# Tuning a nanobody against an ArsR family regulator

The target is an ArsR family transcriptional regulator from Nitrososphaerota.

Target sequence: MNEDFDKRQMMDVLVDPNVSVILSELEDGEKDSIYLTKKLQISEDEIKSRLSYVTEHGFVIVRQDGKSTSFSVDRDKLNKIMESDENFASVVDGLTELDQFLN

Starting nanobody, numbered sequentially along the chain: QVQLQESGGGLVQAGGSLRLSCAASERDDSILYRGWYRQAPGKEREFVATISRFGATKYADSVKGRFTISRDNAKNTVYLQMNSLKPEDTAVYYCAAAGYGGGVTFSYWGQGTQVTVSS

Predicted structure:
């Protein structure tokens, strides 16, 4: 388990536009590099480079099957880090306390 | 800036169903949660349901088993399927989005849609 990281740094990486555009393609399941390179107009090496931090920490999984490369996310791990950020979790859970927009 | 628009509210008899929709004006990958909140007359706004960017859902205890949150990423739309409706579900329902960027959290709110459940 690759939990040896700064949670704030990971949250910043997850929303970095260069990383996030790839993660958005993985939201609904595993994608191969042919799909991603065509969709995003970047090389497989660039995809790997952009995803290096999240792959190192186990949030992205790279699978090699012969010459075929595919990418997926560990959804449970991603959801846990988003839920465990105390400032962010407080905002999501406490949104009902914002009366000034509704009253 | 992202704008949220609710639809699907209305009047329904107890035991009935409604589906609410919340369309976002554009994709914003810094949004990490979408959700539904409600406010009944004379009450504080309360949490109903959320769905994360990666598909995790959370529900208020009062709606578990009756309400289902879902999403359609291609349409930037989140849904709330409300079944077995009760008069106590009567409220203005707001969709919301919450995100993170530049070290700070932020949220967006829709205008609200009225749901009225008659006995």
């Amino acid at each position: 388990m690759n939990e040896d990281f700064d949670k704030r740094q990971m949250m910043d990486v997850l929303v970095d536009p260069n990383v996030s555009v790839i993660l958005s393609e993985l939201e609904d399941g595993e994608k191969d590099s042919i799909y991603l390179t065509k969709k995003l107009q970047i090389s497989e090496d660039e995809i790997k480079s952009r995803l290096s931090y999240v792959t190192e920490h186990g949030f992205v999984i790279v699978r090699q099957d012969g010459k075929s490369t595919s990418f997926s996310v560990d959804r449970d791990k991603l959801n846990k880090i988003m839920e465990s950020d105390e400032n962010f979790a407080s905002v999501v859970d406490g949104l009902t306390e914002l009366d000034q927009f509704l009253n | 800036q992202v704008q949220l628009q609710e639809s699907g509210g209305g009047l329904v008899q107890a035991g009935g169903s409604l589906r609410l929709s919340c369309a976002a004006s554009e994709r914003d990958d810094s949004i990490l949660y979408r959700g539904w909140y409600r406010q009944a007359p004379g009450k504080e706004r309360e949490f109903v349901a959320t769905i994360s960017r990666f598909g995790a859902t959370k529900y208020a205890d009062s709606v578990k088993g009756r309400f289902t949150i879902s999403r359609d990423n291609a349409k930037n739309t989140v849904y709330l399927q409300m079944n077995s409706l009760k008069p106590e579900d009567t409220a203005v329902y707001y969709c919301a989005a919450a995100g993170y960027g530049g070290g700070v959290t932020f949220s967006y709110w829709g205008q609200g849609t009225q749901v009225t459940v008659s006995s």

All structures and binding effects here are inferred by computation rather than measured.

## Trial 1: A56S

Binding with A56S is predicted to worsen. The binder's Ala56, in CDR2, rests against target Asn79. The more polar serine yields no reliable model of the complex, so contacts cannot explain the loss. The starting nanobody remains the template, the best design so far.

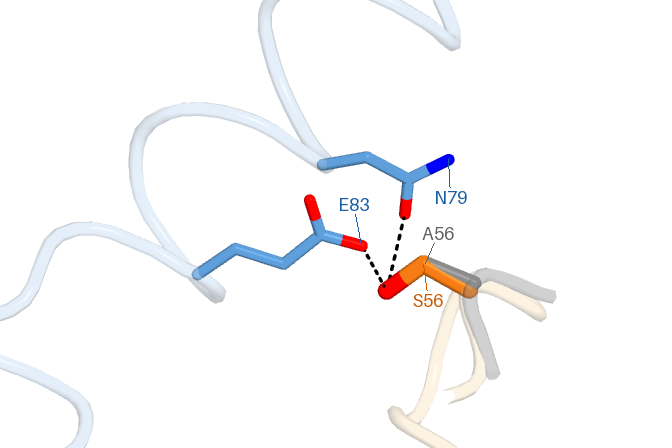
A56S beside target Asn79 and Glu83, with the old side chain gray, the new one orange and target residues blue. In every panel, a dashed line is a polar contact in that particular model; the description keeps to bonds found in a majority of the models.

## Trial 2: A98F

Taken on its own, A98F appears to strongly favor binding in the model. In CDR3, the binder's Ala98 touches target Phe88, whereas phenylalanine reaches target Val91, Leu98 and Phe101. Binder Tyr33 and Tyr37 also gain contacts with this hydrophobic patch.

The ring probably buries surface that a methyl group cannot reach, outweighing a lost salt bridge between binder Lys58 and target Asp93. This design becomes the template.

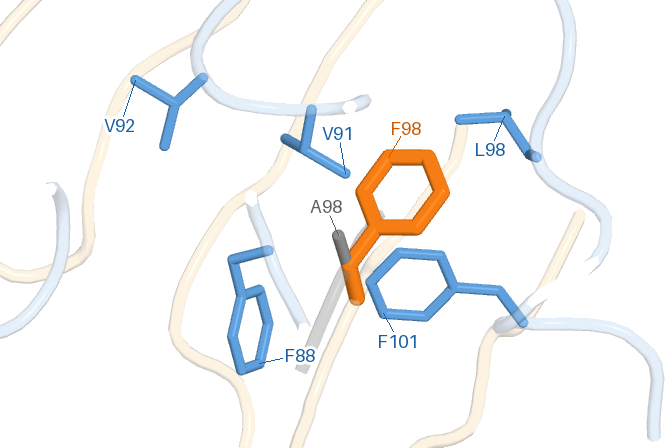
A98F among target Phe88, Val91, Leu98 and Phe101.

## Trial 3: D29S

Compared with the template, the binder carrying D29S shows essentially no change in predicted affinity. In CDR1, Asp29 hydrogen-bonds to target Ser24. Serine bonds to target Ser20 instead and keeps the backbone hydrogen bond there, plausibly an even trade. The template keeps Asp29.

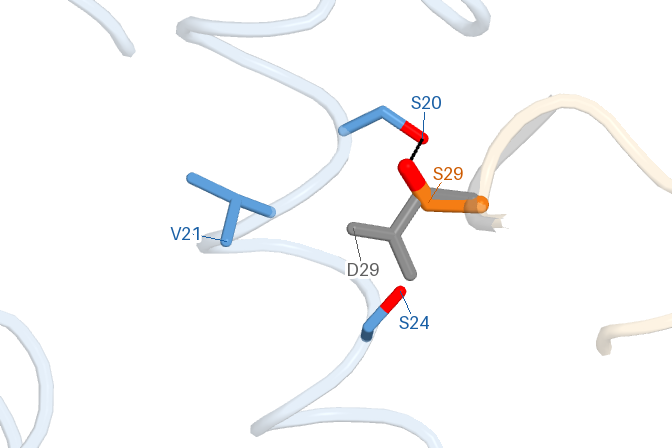
D29S near target Ser20, Val21 and Ser24.

## Trial 4: R53L

The computed effect of R53L on binding is severely detrimental. In CDR2, Arg53 forms a salt bridge with target Glu27 and hydrogen bonds with target Ser20, Ser24 and the Leu14 backbone. Leucine's side chain can do neither, which may be why the variant finds no dependable binding position. Arg53 stays.

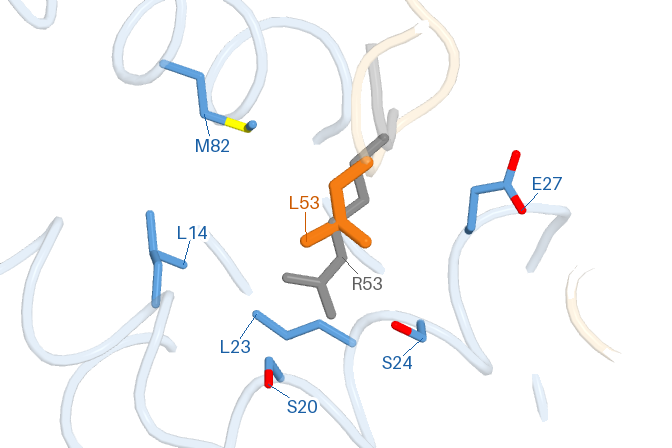
R53L with target Leu14, Ser20, Ser24 and Glu27.

## Trial 5: S30N+L32F+Y100A

Predicted binding improves with S30N+L32F+Y100A. In CDR1, Asn30 hydrogen-bonds to the backbone of target Val15, a residue that serine simply leans against. Binder Phe32 meets the same target residues as leucine (Val15, Met82 and Phe88) with a broader face. In CDR3, Ala100 retains target Phe88 but gives up tyrosine's contact with Val15 and hydrogen bond to Asp12.

A closer CDR1 fit may offset the trimmed CDR3, though no single substitution can be credited. All three enter the template.

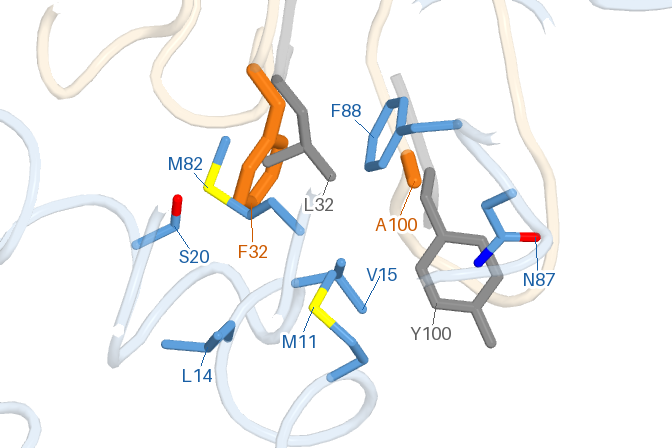
L32F and Y100A around target Val15, Met82 and Phe88.

## Trial 6: A56S+F106Y

Taken together, A56S+F106Y appears to disfavor modelled binding. The binder's Ser56 stays against target Asn79 and adds a hydrogen bond to target Glu83. In CDR3, Tyr106 grazes target Phe101, where phenylalanine has no lasting contact. Trial 1 makes serine the likelier cause, perhaps because its new bond does not repay the cost of shedding water. Neither is kept.

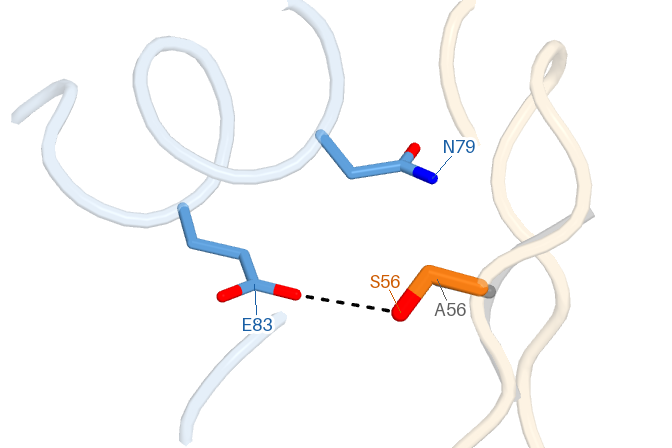
A56S next to target Asn79 and Glu83.

## Trial 7: R53Y

Against the template, the binder carrying R53Y shows a large loss of predicted affinity. Tyrosine can hydrogen-bond, but lacks the charge that pairs binder Arg53 with target Glu27, and no convincing complex emerges. Together with the leucine result, this suggests that the site depends on arginine's charge and reach. The template is unchanged.

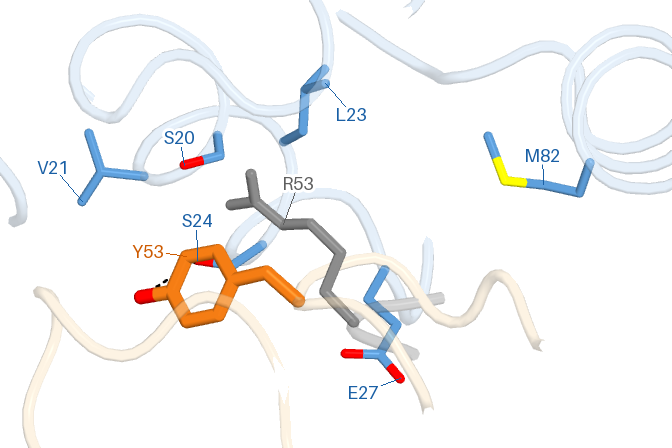
R53Y facing target Ser20, Ser24 and Glu27.

## Trial 8: D29L+N30T+K58W

The predicted effect of D29L+N30T+K58W is strongly detrimental. The binder's Leu29 loses the hydrogen bond to target Ser24, and its Thr30 loses the one to the target's Val15 backbone. In CDR2, Trp58 lies against target Glu83 and Val92 without lysine's bond to the Val92 backbone. These polar losses probably add up, and the variant is dropped.

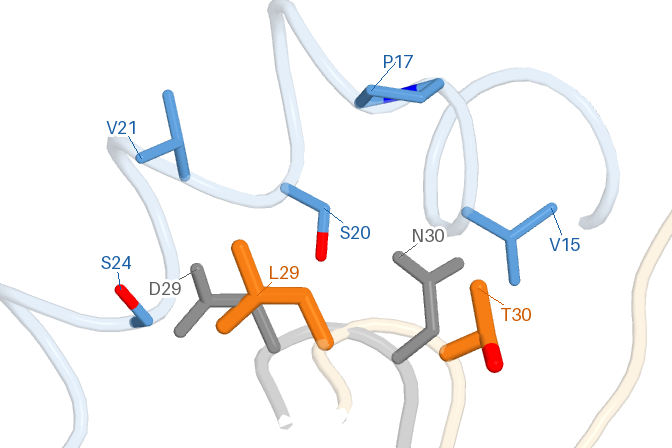
D29L and N30T along target Val15, Ser20, Val21 and Ser24.

## Trial 9: R27F

Binding with R27F is expected to worsen sharply. In CDR1, Arg27 lies against target Ser24 and hydrogen-bonds to its backbone. A phenyl ring cannot supply that bond and probably suits this polar surface poorly, though the variant's placement is uncertain. Arg27 stays.

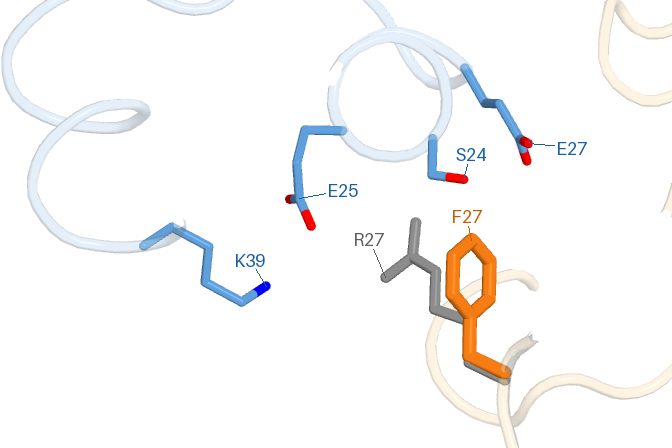
R27F, laid onto the earlier design's pose, near target Ser24, Glu25, Glu27 and Lys39.

## Trial 10: D29S+F98Q

As a pair, D29S+F98Q appears to strongly disfavor computed binding. The binder's Gln98 only brushes target Val91 and loses target Leu98, its Ser29 lacks the bond to target Ser24, and the nanobody shifts. Since D29S is about neutral in trial 3, the likelier problem is a polar amide replacing a ring on a hydrophobic patch. The template stands.

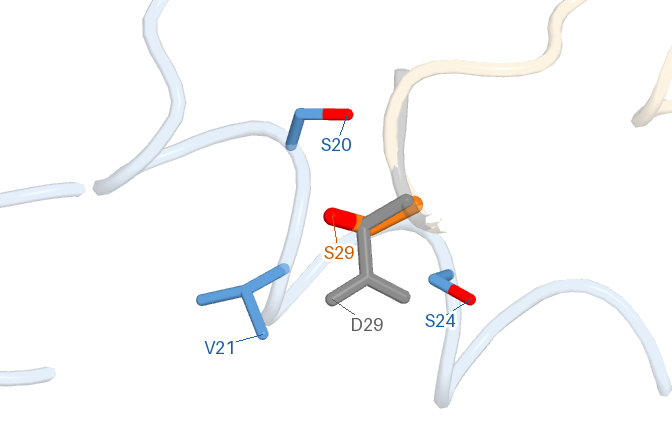
D29S alongside target Ser20, Val21 and Ser24.

## Trial 11: N30V+K58R+F98H

Relative to the template, N30V+K58R+F98H brings a large drop in predicted affinity. The binder's Val30 and Arg58 lose hydrogen bonds to the target backbone at Val15 and Val92, respectively. Its His98, smaller and more polar than phenylalanine, keeps target Val91 but not Leu98. Any of these could contribute, and none is carried forward.

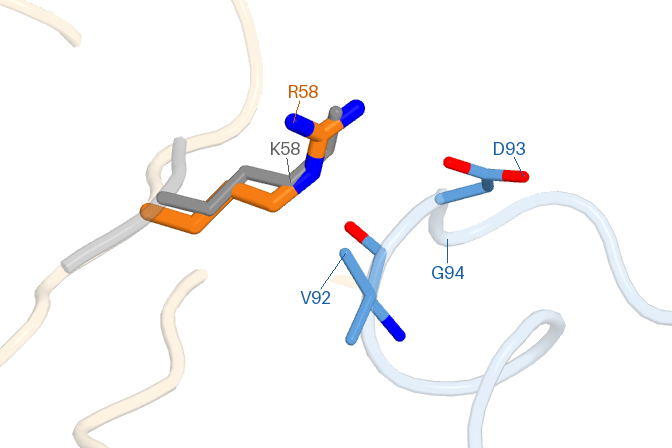
K58R beside target Val92, Asp93 and Gly94.

## Trial 12: F54Y+T105H

The modelled effect of F54Y+T105H is severely detrimental. In CDR2, Phe54 nestles among target Leu23, Val73, Arg75, Leu78 and Met82, while its backbone bonds to target Arg75 and Asn79. Tyrosine sits differently, losing those bonds and gaining one to the target's Leu14 backbone. In CDR3, His105 trades threonine's contact with target Asn87 for a glancing one with Gln100.

The added hydroxyl may fit the largely hydrophobic pocket poorly, but its effect is not isolated. Both substitutions are discarded.

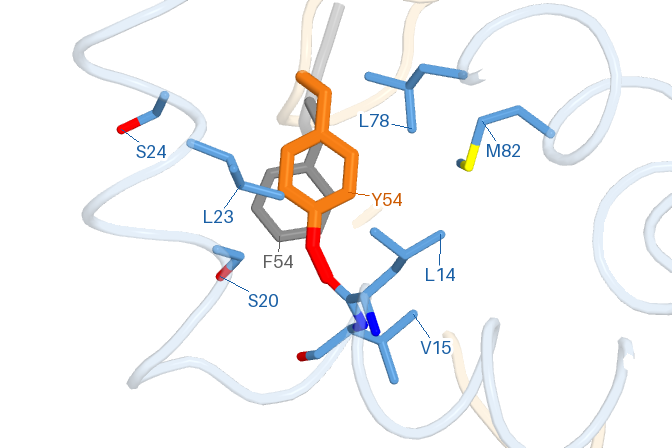
F54Y, with the old binder laid onto the new pose, among target Leu14, Ser20, Leu23, Leu78 and Met82.

## Trial 13: D29L

Predicted binding worsens with D29L. The binder's Leu29 keeps its backbone bond to target Ser20 but cannot hydrogen-bond to Ser24, and binder Asn30 loses its bond to target Val15. A greasy side chain seems to unsettle this loop, so Asp29 stays. The steeper fall in trial 8 suggests that N30T, K58W or both add harm there.

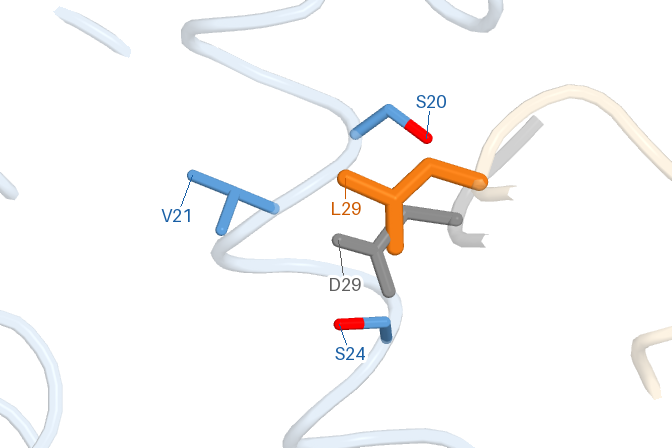
D29L near target Ser20, Val21 and Ser24.

## Trial 14: D29I+F32A+G101D

Taken together, D29I+F32A+G101D appears to disfavor predicted binding. The binder's Ile29 touches target Pro17 but loses Val21 and Ser24, while its small Ala32 keeps target Phe88 but leaves Val15 and Met82. In CDR3, Asp101 loses glycine's faint contact with target Val15. Both lost hydrogen bonding and thinner packing may matter. The template is unchanged.

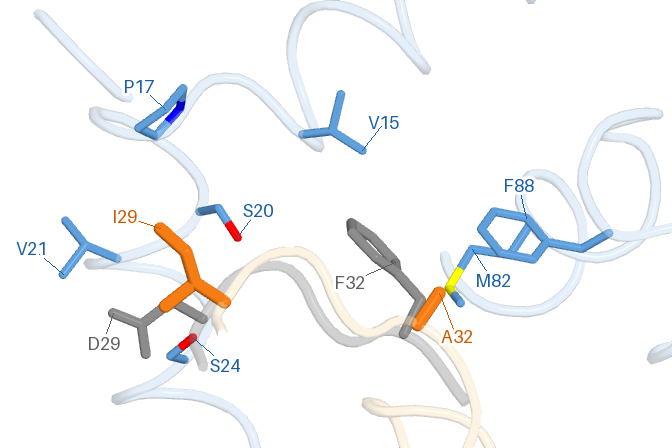
D29I and F32A with target Val15, Pro17, Ser20, Met82 and Phe88.

## Trial 15: T50Y+F98W

Compared with the template, the binder carrying T50Y+F98W shows a steep loss of computed affinity. In CDR2, Tyr50 reaches target Phe88, whereas threonine just skims Val91. Binder Trp98 also meets target Phe88, keeping Val91 but losing Leu98. The nanobody shifts, and its Asn30, Phe32 and Tyr33 all lose contacts, suggesting that the added bulk crowds the interface. Neither substitution is kept.

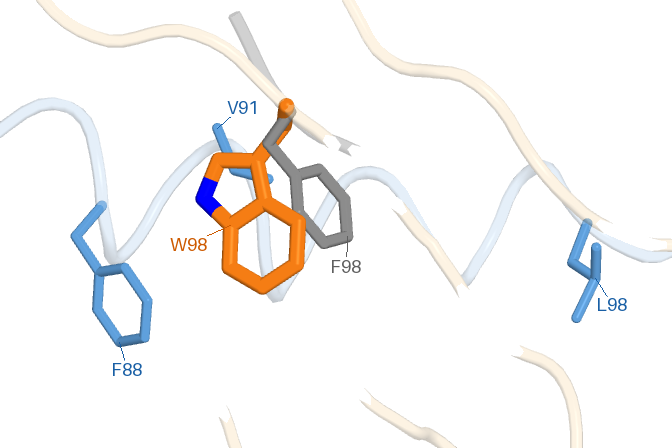
F98W against target Phe88, Val91 and Leu98.

## Trial 16: N30Q+F54Y

The expected effect of N30Q+F54Y is strongly detrimental. The binder's Gln30 keeps an amide but loses the bond to target Val15, perhaps because it is too long. Its Tyr54 loses target Leu23 and the backbone bond to Asn79, and neighboring binder Arg53 sheds hydrogen bonds too. F54Y is again suspect, though again not tested alone. The template stands.

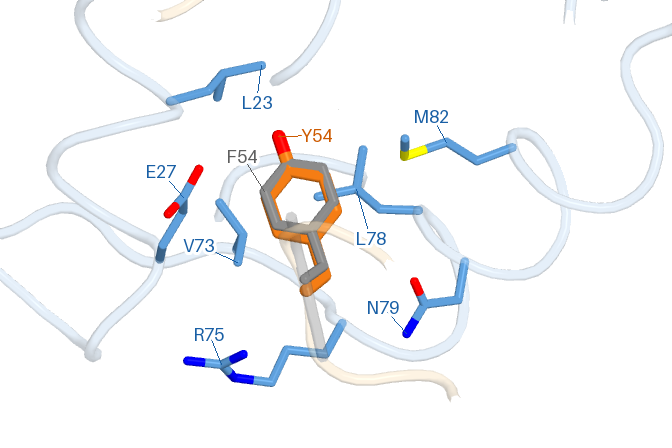
F54Y among target Leu23, Val73, Arg75, Leu78, Asn79 and Met82.

## Trial 17: Y33F

Binding with Y33F is predicted to worsen greatly. In CDR1, Tyr33 presses against target Met82, Phe88, Val91 and Val92. Removing just its hydroxyl leaves no trustworthy model of the complex. The contacts do not explain why, since they include no hydrogen bond from that group. Tyr33 stays.

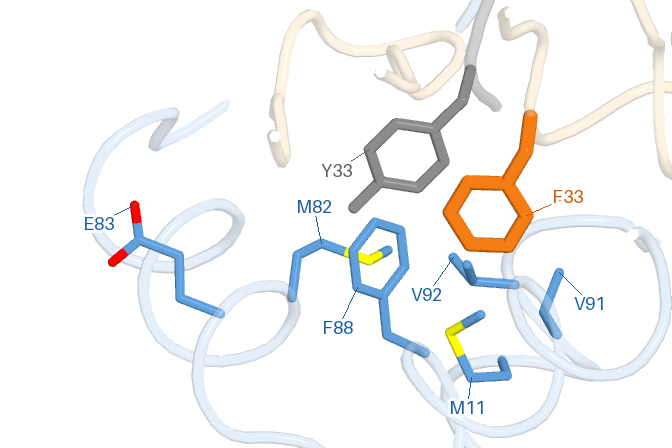
Y33F with target Met82, Phe88, Val91 and Val92.

## Trial 18: D29S+F106Y

As a pair, D29S+F106Y appears to favor modelled binding. The binder's Ser29 keeps target Val21 and the backbone bond to Ser20. Target Ser24 changes partners, losing hydrogen bonds with binder positions 29 and 53 and gaining one with binder Arg27. The binder's Tyr106, like the phenylalanine it replaces, makes no persistent target contact. These changes offer no clear reason for the gain, but both substitutions join the template.

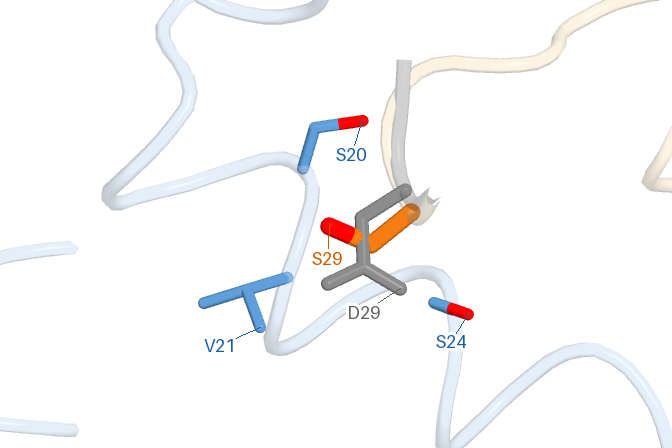
D29S beside target Ser20, Val21 and Ser24.

## Trial 19: F32L+Y106F

Against the template, the binder carrying F32L+Y106F shows a loss of predicted affinity. Its Leu32 still meets target Val15, Met82 and Phe88, and its Phe106 just brushes target Phe101. Leucine may fill the site less fully than a ring, but the two reversions cannot be separated. Neither is adopted.

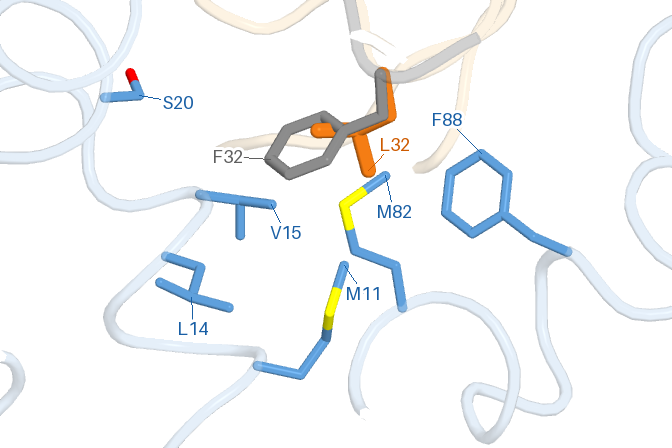
F32L among target Val15, Met82 and Phe88.

## The final design

The best design comes from trial 18. It carries D29S+S30N+L32F+A98F+Y100A+F106Y and is predicted to bind far better than the start, with a confidently modelled interface.

Final sequence: QVQLQESGGGLVQAGGSLRLSCAASERDSNIFYRGWYRQAPGKEREFVATISRFGATKYADSVKGRFTISRDNAKNTVYLQMNSLKPEDTAVYYCAAFGAGGGVTYSYWGQGTQVTVSS

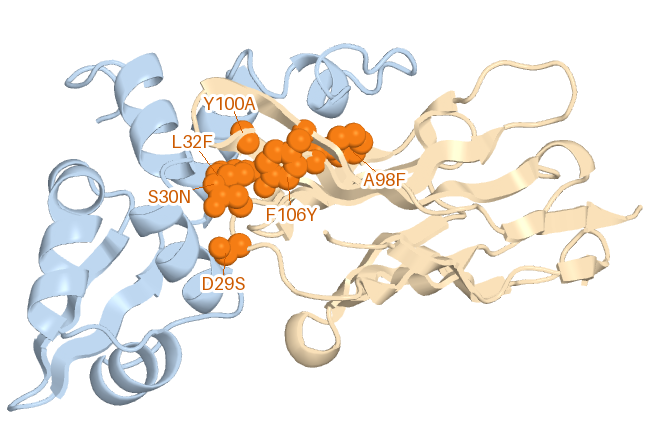
The final complex, with the target pale blue, the binder pale orange and side chains that differ from the start as orange spheres.

## What this target wants from a binder

The predictions favor aromatic rings on the target's hydrophobic surface. Binder Phe98, against target Phe88, Val91 and Leu98, gives the clearest single gain. The binder's Tyr33, hydroxyl included, and Phe32 cover target Met82 and Phe88, while its Phe54 fills the pocket around target Leu23 and Leu78.

Near target Ser20, Ser24 and Glu27, they favor arginines at binder positions 27 and 53 and a small polar residue at 29. Binder Asn30 and Lys58 bond to the target backbone, although their support comes only from combined substitutions.

The predictions argue against uncharged replacements for either arginine, greasy residues at binder position 29 and serine at 56. Variants with tyrosine at 54, or a more polar or bulkier residue than phenylalanine at 98, also fare much worse, though always alongside other changes.